# Side-chain replacements in a minibinder against Hsp15

The target is the bacterial ribosome-associated heat shock protein Hsp15: MSGGDDITLADPGDAADMAKGRLRLDKWLWYARFLKTRSQAAKLASSGSVRLGGAPVAKASHMVKVGDVLTFPLGPYVRVIKIKALAARRGPAPEAQALYDDLDPPSPEGKMARG

The starting design is a helical minibinder of 72 residues: SEEEEETMLNIFEFLIDLQRKAAARAAEADDEEDEEAERIRRMRLNIRRILRRLYGDKYDRYRELYLRRKAQ

Here is the predicted structure of the unmutated complex.
Amino acid sequence: MSGGDDITLADPGDAADMAKGRLRLDKWLWYARFLKTRSQAAKLASSGSVRLGGAPVAKASHMVKVGDVLTFPLGPYVRVIKIKALAARRGPAPEAQALYDDLDPPSPEGKMARG
Amino acid sequence: SEEEEETMLNIFEFLIDLQRKAAARAAEADDEEDEEAERIRRMRLNIRRILRRLYGDKYDRYRELYLRRKAQ
């Protein structure tokens, strides 16, 4: 496991895609920090388990845009994510969290039970 | 819009189908200490919360649309 902060430089190709209002699904998942590595993000994106607007996505290279709703399994949870922004780099966690709205975020280890 | 409604119906169908699959898997799990059984239980609760948040008071309408689609 590499160090905690794996921030990358901006990718000029992704910046060009952003200018056109689109970005590869696997890159977006990785930049948003849903997966630790690009390879893991590509594997998820091509697994047939990700839905875009309710329709299955077959290719990691499928283009996404602001406003798209992604539904996918991640660990013990189904994530429902609305894309708020695109990115050209994997930035720090607050930057990644600003890329999306999480409609059902995972509970932090059951801290608040039932009253 | 019609496109947004179709998207929401597709997501609803996906979530309901996942919920049914998770319930079937839970019925097969007999061991209380099984990590898989606990994972399934959490997924079922997670899907219920998503359905409530996305659909709210429109849940019954989307359930009707879903049932019509399944009947075809």
């Amino acid at each position: 496991m590499s160090g905690g902060d794996d921030i990358t430089l901006a990718d000029p190709g992704d910046a060009a895609d952003m200018a056109k209002g689109r970005l590869r699904l696997d890159k977006w998942l990785w930049y948003a920090r849903f997966l630790k590595t690009r390879s893991q993000a590509a594997k998820l994106a091509s697994s047939g388990s990700v839905r875009l607007g309710g329709a299955p996505v077959a290719k990691a290279s499928h283009m996404v845009k602001v406003g798209d709703v992604l539904t996918f399994p991640l660990g013990p949870y189904v994530r429902v994510i609305k894309i708020k922004a695109l990115a050209a780099r994997r930035g720090p966690a607050p930057e990644a969290q600003a890329l999306y709205d999480d409609l059902d975020p995972p509970s932090p280890e059951g801290k608040m039970a039932r009253g | 819009s019609e496109e947004e409604e179709e998207t929401m119906l597709n997501i609803f169908e996906f979530l309901i189908d996942l919920q049914r699959k998770a319930a079937a898997r839970a019925a097969e799990a007999d061991d209380e200490e099984d990590e898989e059984a606990e994972r399934i239980r959490r997924m079922r609760l997670n899907i219920r919360r998503i359905l409530r948040r996305l659909y709210g008071d429109k849940y019954d309408r989307y359930r009707e649309l879903y049932l019509r689609r399944k009947a075809q």

The site on the target combines strand residues (V69, T71, P73, Y77, V78 and V80) with loop residues (S49, R51, G53, G54, G75, P76, L103, D104, P105 and P106). Its valines, prolines and leucine offer nonpolar surface, its glycines leave the backbone accessible, and R51 and D104 supply charges.

Every structure and outcome here comes from a computer prediction, and nothing has been measured in a laboratory. Each design is made from the best one so far, called the incumbent, and compared with it. The first incumbent is the starting design, which cannot be placed on the target with confidence.

1. The first design replaces R with E at position 48, in the binder's second helix, and predicted affinity is lower. The replacement turns a positive side chain into a negative one within an arginine-rich stretch. Neither version has a reliable position on the target, so contacts cannot explain the loss. R48 stays.

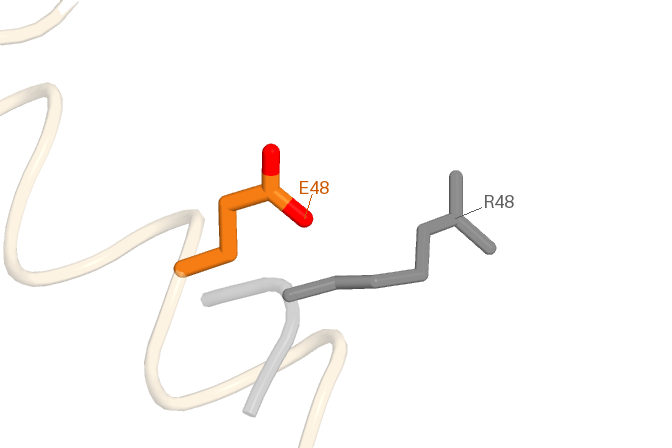
R to E at position 48, with the old binder laid onto the new pose; close-ups show the old side chain in gray, the new one in orange and target residues in blue, though none is near enough to draw here. The close-ups each come from a single predicted structure, whose polar contacts are dashed; a bond that most other predictions lack is treated as absent in the text.

2. Four replacements come together: T to L at position 7 and N to H at position 10 in the first helix, with N to I at position 46 and R to N at position 49 in the second. Predicted affinity is lower than the incumbent's. Two small polar side chains become hydrophobic and a positive charge disappears, but the binder's placement remains uncertain and no single change can be blamed. All four are dropped.

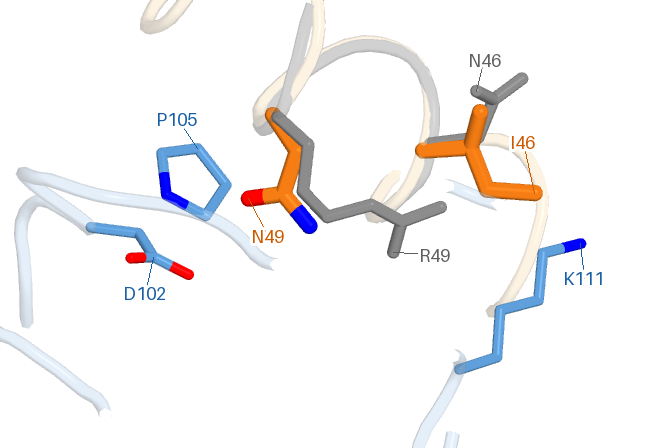
N to I at position 46 and R to N at position 49, with target D102, P105 and K111 and the old binder laid onto the new pose.

3. Changing N to S at position 46 leaves predicted affinity about the same. Whereas the asparagine has no dependable contacts to describe, the serine rests against target Y77 and forms a hydrogen bond to the backbone of target V78. A small polar side chain seems able to fit beside this strand and reach its main chain. A plausible contact need not bring an improvement, however, and the incumbent keeps N46.

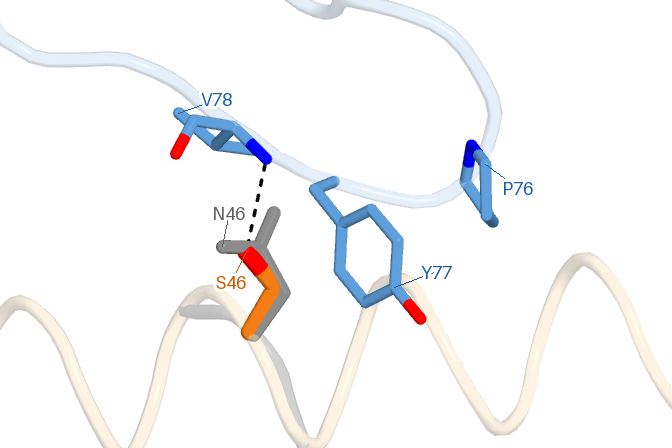
N to S at position 46, with target P76, Y77 and V78 and the old binder laid onto the new pose.

4. With R to H at position 53, further along the second helix, predicted affinity is lower. Histidine is shorter than arginine and mostly uncharged at neutral pH, so both reach and charge are given up. Either might matter, but neither binder is docked reliably enough to tell. R53 is retained.

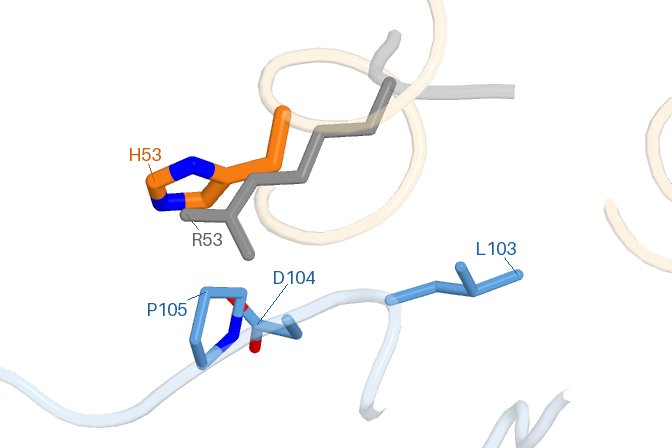
R to H at position 53, with target L103, D104 and P105.

5. This design combines N to T at position 10, F to E at position 14, L to V at position 15 and R to V at position 53. Its predicted affinity is lower. There are no trustworthy contacts before or after. Threonine and valine branch close to the backbone and tend to suit helices poorly, while glutamate puts a charge in place of an aromatic ring. These are only possible causes, and the incumbent stands.

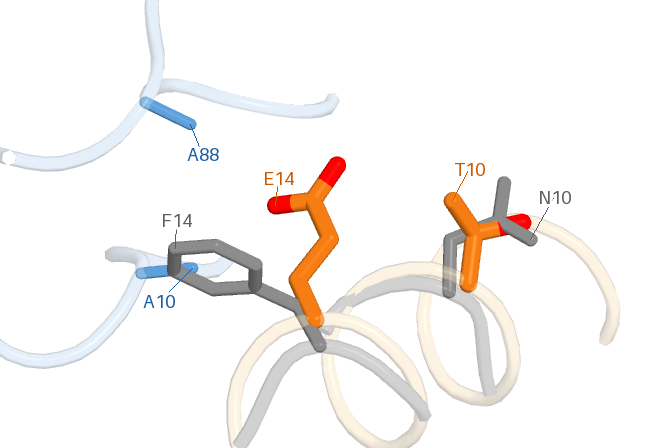
F to E at position 14 and N to T at position 10, with target A10 and A88 and the old binder laid onto the new pose.

6. Replacing N with Y at position 46 gives lower predicted affinity. The binder again finds no well-defined place on the target. Since serine is tolerated here, one reasonable inference is that the position has room for a small polar group but accommodates a large ring poorly. The tyrosine is discarded.

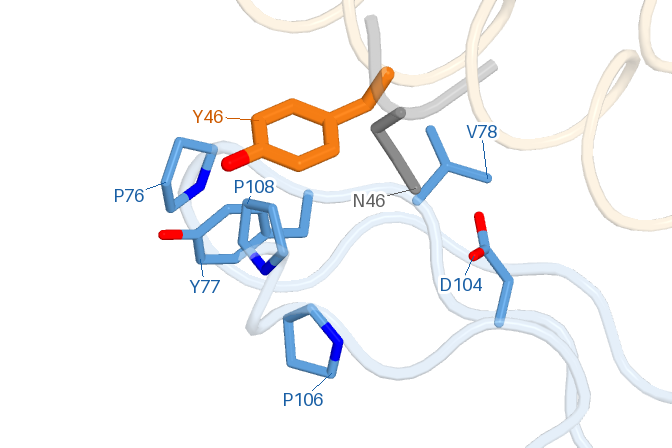
N to Y at position 46, with target P76, Y77, V78, D104, P106 and P108.

7. In the first helix, I becomes A at position 11, and predicted affinity comes out lower. Alanine favors helices but has far less nonpolar surface than isoleucine. The missing bulk may matter against the target or within the binder, a question that the uncertain placement of both versions leaves open. I11 remains.

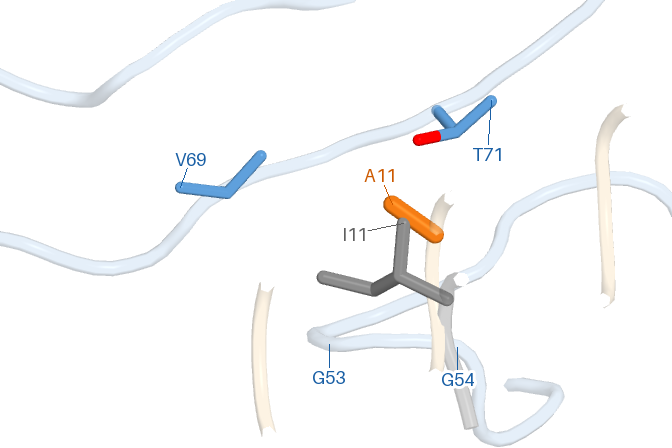
I to A at position 11, with target G53, G54, V69 and T71.

8. The replacements are F to Y at position 14, L to M at position 15, R to Y at position 39 and N to H at position 46. Together they give lower predicted affinity, and the complex is too uncertain to show why. A ring at position 46 recalls design 6, but the effect of histidine cannot be separated from those of the other three changes. The set is not carried forward.

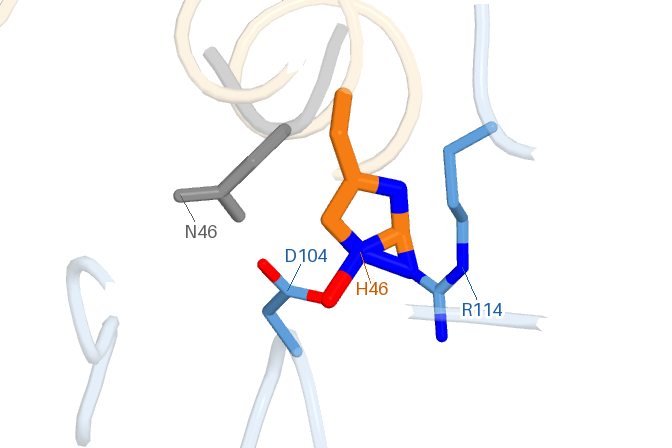
N to H at position 46, with target D104 and R114 and the old binder laid onto the new pose.

9. For N to D at position 46, predicted affinity is lower. No reliable contacts are available, although the chemistry is informative. Aspartate is nearly the size of asparagine, but it is negative and its side chain cannot donate a hydrogen bond. Asparagine and serine both can, which suggests a preference for a small, neutral donor. The starting design is still the incumbent.

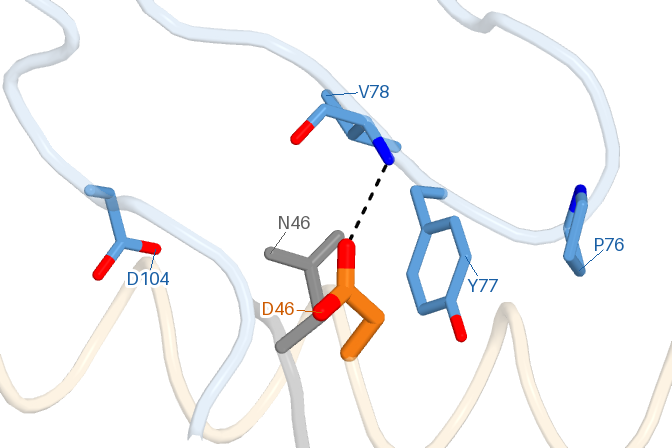
N to D at position 46, with target P76, Y77, V78 and D104.

10. This design changes F to Y at position 14, R to M at position 39, I to A at position 40 and R to I at position 42. Predicted affinity is higher, and the binder now takes a well-defined position on the target. In the first helix, Y14 lies against target R51 and T71 and hydrogen-bonds to the backbone of target S49, a bond that phenylalanine's side chain lacks the hydroxyl to make. In the second helix, M39 covers target G75 and P76, I42 meets target P76 and Y77, and A40 makes no consistent contact. Exchanging charged arginines for hydrophobic side chains plausibly suits this patch of glycine, proline and aromatic ring. No replacement earns the credit alone, and Y14 also appears in the unsuccessful design 8. All four pass into the new incumbent.

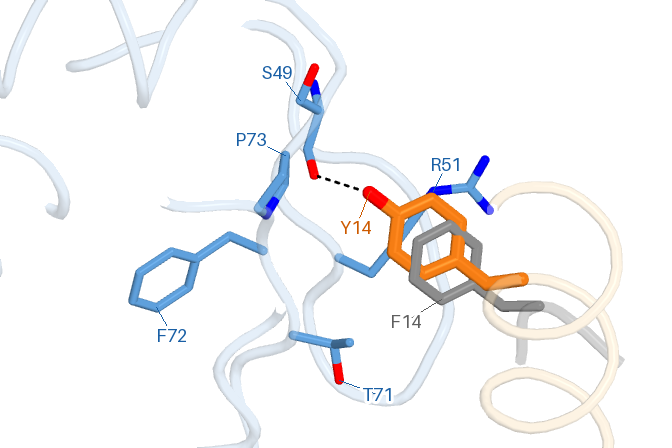
F to Y at position 14, with target S49, R51, T71, F72 and P73.

11. When I is replaced with R at position 50, predicted affinity is far lower. The incumbent's I50 sits against target V78 and D104, whereas the arginine version loses its defined placement altogether. A nearby aspartate might seem to invite a positive partner. The result suggests that compact hydrophobic packing against the valine matters more, perhaps because burying a charged group is costly. I50 is kept.

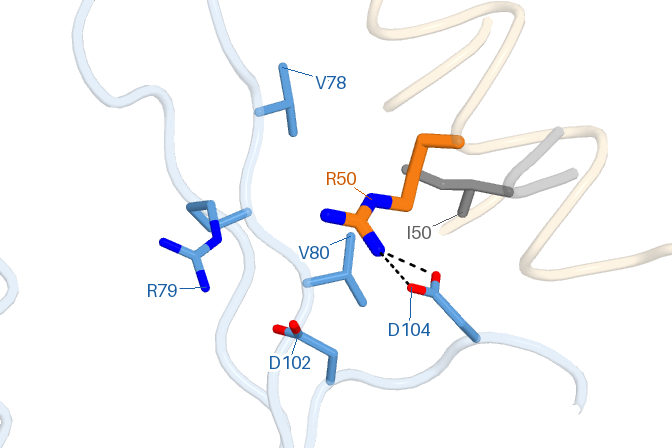
I to R at position 50, with target V78, R79, V80, D102 and D104.

12. The first helix receives E to A at position 2, T to M at position 7, L to P at position 15 and R to L at position 20. The result is far lower predicted affinity, and the binder can no longer be placed reliably. In the incumbent, E2 and R20 have no lasting target contact, T7 touches target G53, and L15 only grazes target T71 and V78. Proline is the natural suspect, since it lacks the backbone NH needed in the middle of a helix, but this design does not isolate it. The incumbent is unchanged.

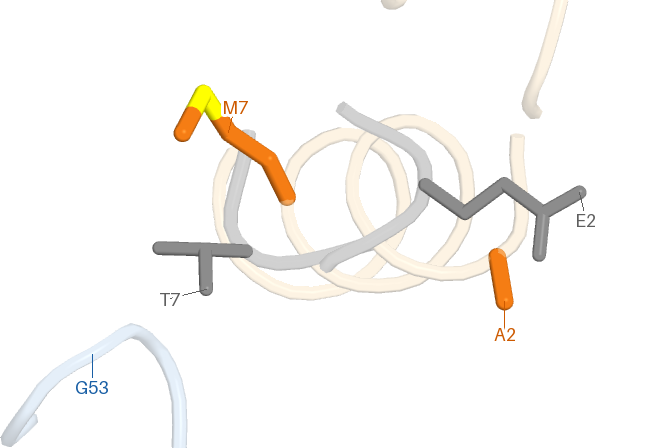
T to M at position 7 and E to A at position 2, with target G53 and the two binders superimposed.

13. Changing Q to Y at position 19, in the first helix, makes predicted affinity higher. Neither side chain is in steady contact with the target, so the contacts do not explain the gain. An indirect effect on the binder's own packing is possible but unproven. This design becomes the incumbent, carrying Y19 forward.

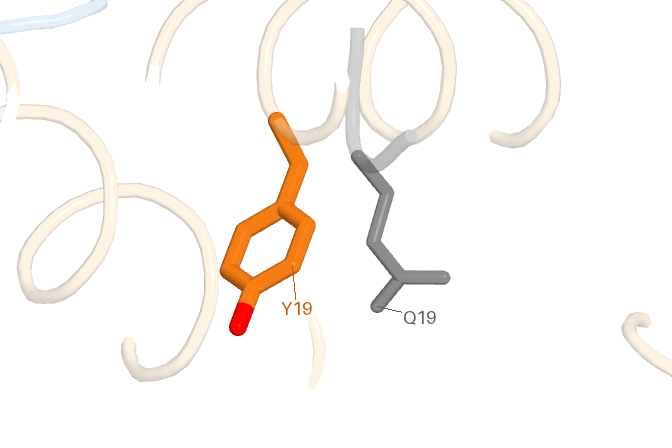
Q to Y at position 19, with no target residue near enough to draw.

14. With L to Q at position 54, in the second helix, predicted affinity is far lower. Leucine presses against target V80. Glutamine instead lies against target L103 and hydrogen-bonds to its backbone, while the binder's I50 picks up contact with target V80. These new interactions apparently fail to make up for removing a hydrophobic side chain from a nonpolar patch. A polar group must shed water to form an interface hydrogen bond, so such a bond is not automatically a gain. L54 stays.

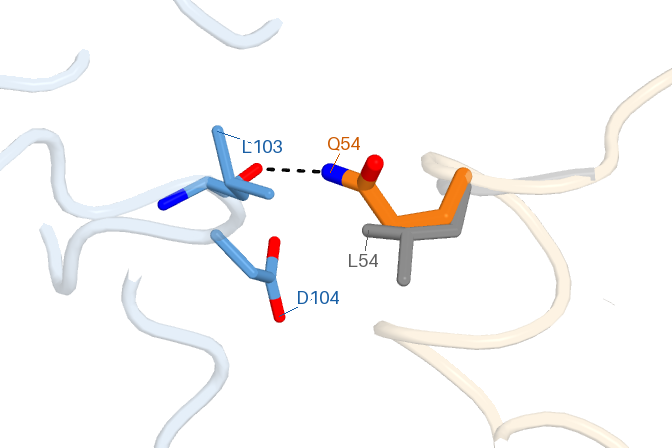
L to Q at position 54, with target L103 and D104 and the old binder laid onto the new pose.

15. T to M at position 7, made on its own, gives higher predicted affinity. Threonine touches only target G53, while methionine keeps that contact and also reaches target V69. Its longer, flexible, nonpolar side chain probably helps by extending the packing from the loop onto the strand. The same replacement is part of design 12, which suggests that the large loss there comes from the accompanying changes. M7 joins the incumbent.

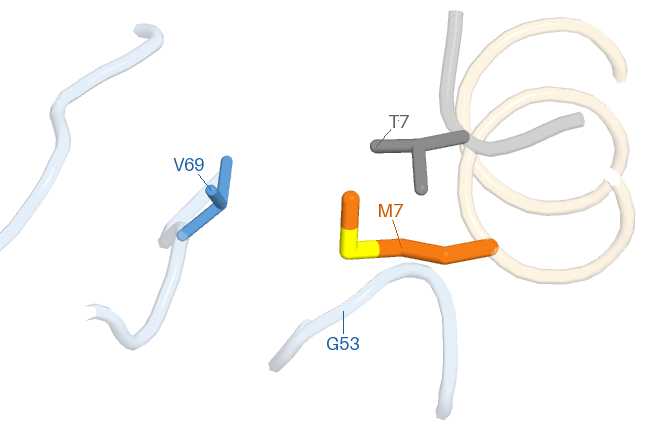
T to M at position 7, with target G53 and V69.

16. Replacing I with Q at position 11 leaves predicted affinity far lower. I11 only brushes target G53, G54, V69 and T71, yet with glutamine the binder has no dependable placement. Alanine also does worse here in design 7, so the position seems to need both bulk and hydrophobic character. Such light contacts hardly account for the size of the loss, and I11 may also support the binder's own fold. The incumbent keeps it.

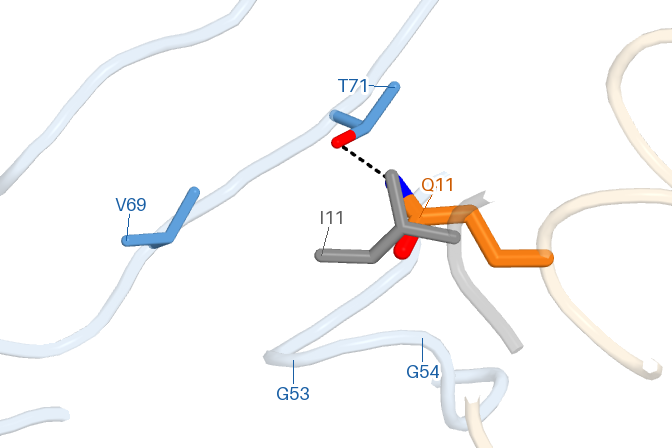
I to Q at position 11, with target G53, G54, V69 and T71.

The best design overall is design 15, with a confidently modelled interface and far higher predicted affinity than the start. It carries T to M at position 7, F to Y at position 14, Q to Y at position 19, R to M at position 39, I to A at position 40 and R to I at position 42.

Its sequence is: SEEEEEMMLNIFEYLIDLYRKAAARAAEADDEEDEEAEMARIMRLNIRRILRRLYGDKYDRYRELYLRRKAQ

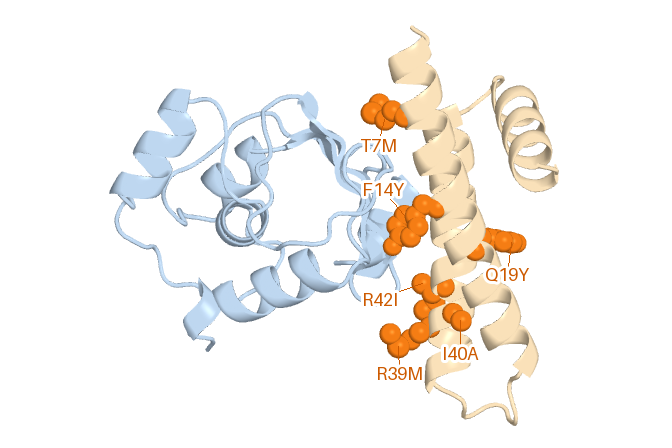
The whole final complex, with the target in pale blue, the binder in pale orange and the side chains that differ from the start as orange spheres.

Against this site on Hsp15, the predictions favor a hydrophobic face along the binder's second helix. M39, I42 and M43 gather around target P76, and M43, I47 and I50 converge on target V78, joined by L18 from the first helix. I50 and L54 cover target V80, with L54 also reaching target L103. On the first helix, the predictions favor a long nonpolar side chain at position 7 to span target G53 and V69, and a bulky hydrophobic one at position 11, next to where N10 meets target G54. Tyrosine is also favored at position 19, for reasons the contacts do not reveal.

The favored polar residues each have a specific partner. The binder's Y14 combines ring packing with a hydrogen bond to the backbone of target S49, and a small neutral donor at position 46, N or S, bonds to the backbone of target V78. In the final model, the binder's R49 and R53 form salt bridges with target D104, and R53 also bonds to the backbone of target P105.

The predictions argue against a charge at position 50, a polar residue at position 54, a small or polar residue at position 11, and a ring or an acid at position 46. They also disfavor histidine at position 53, glutamate at position 48 and, less certainly, proline within the first helix. Above all, they favor keeping the hydrophobic face intact, even where a polar replacement offers a new hydrogen bond.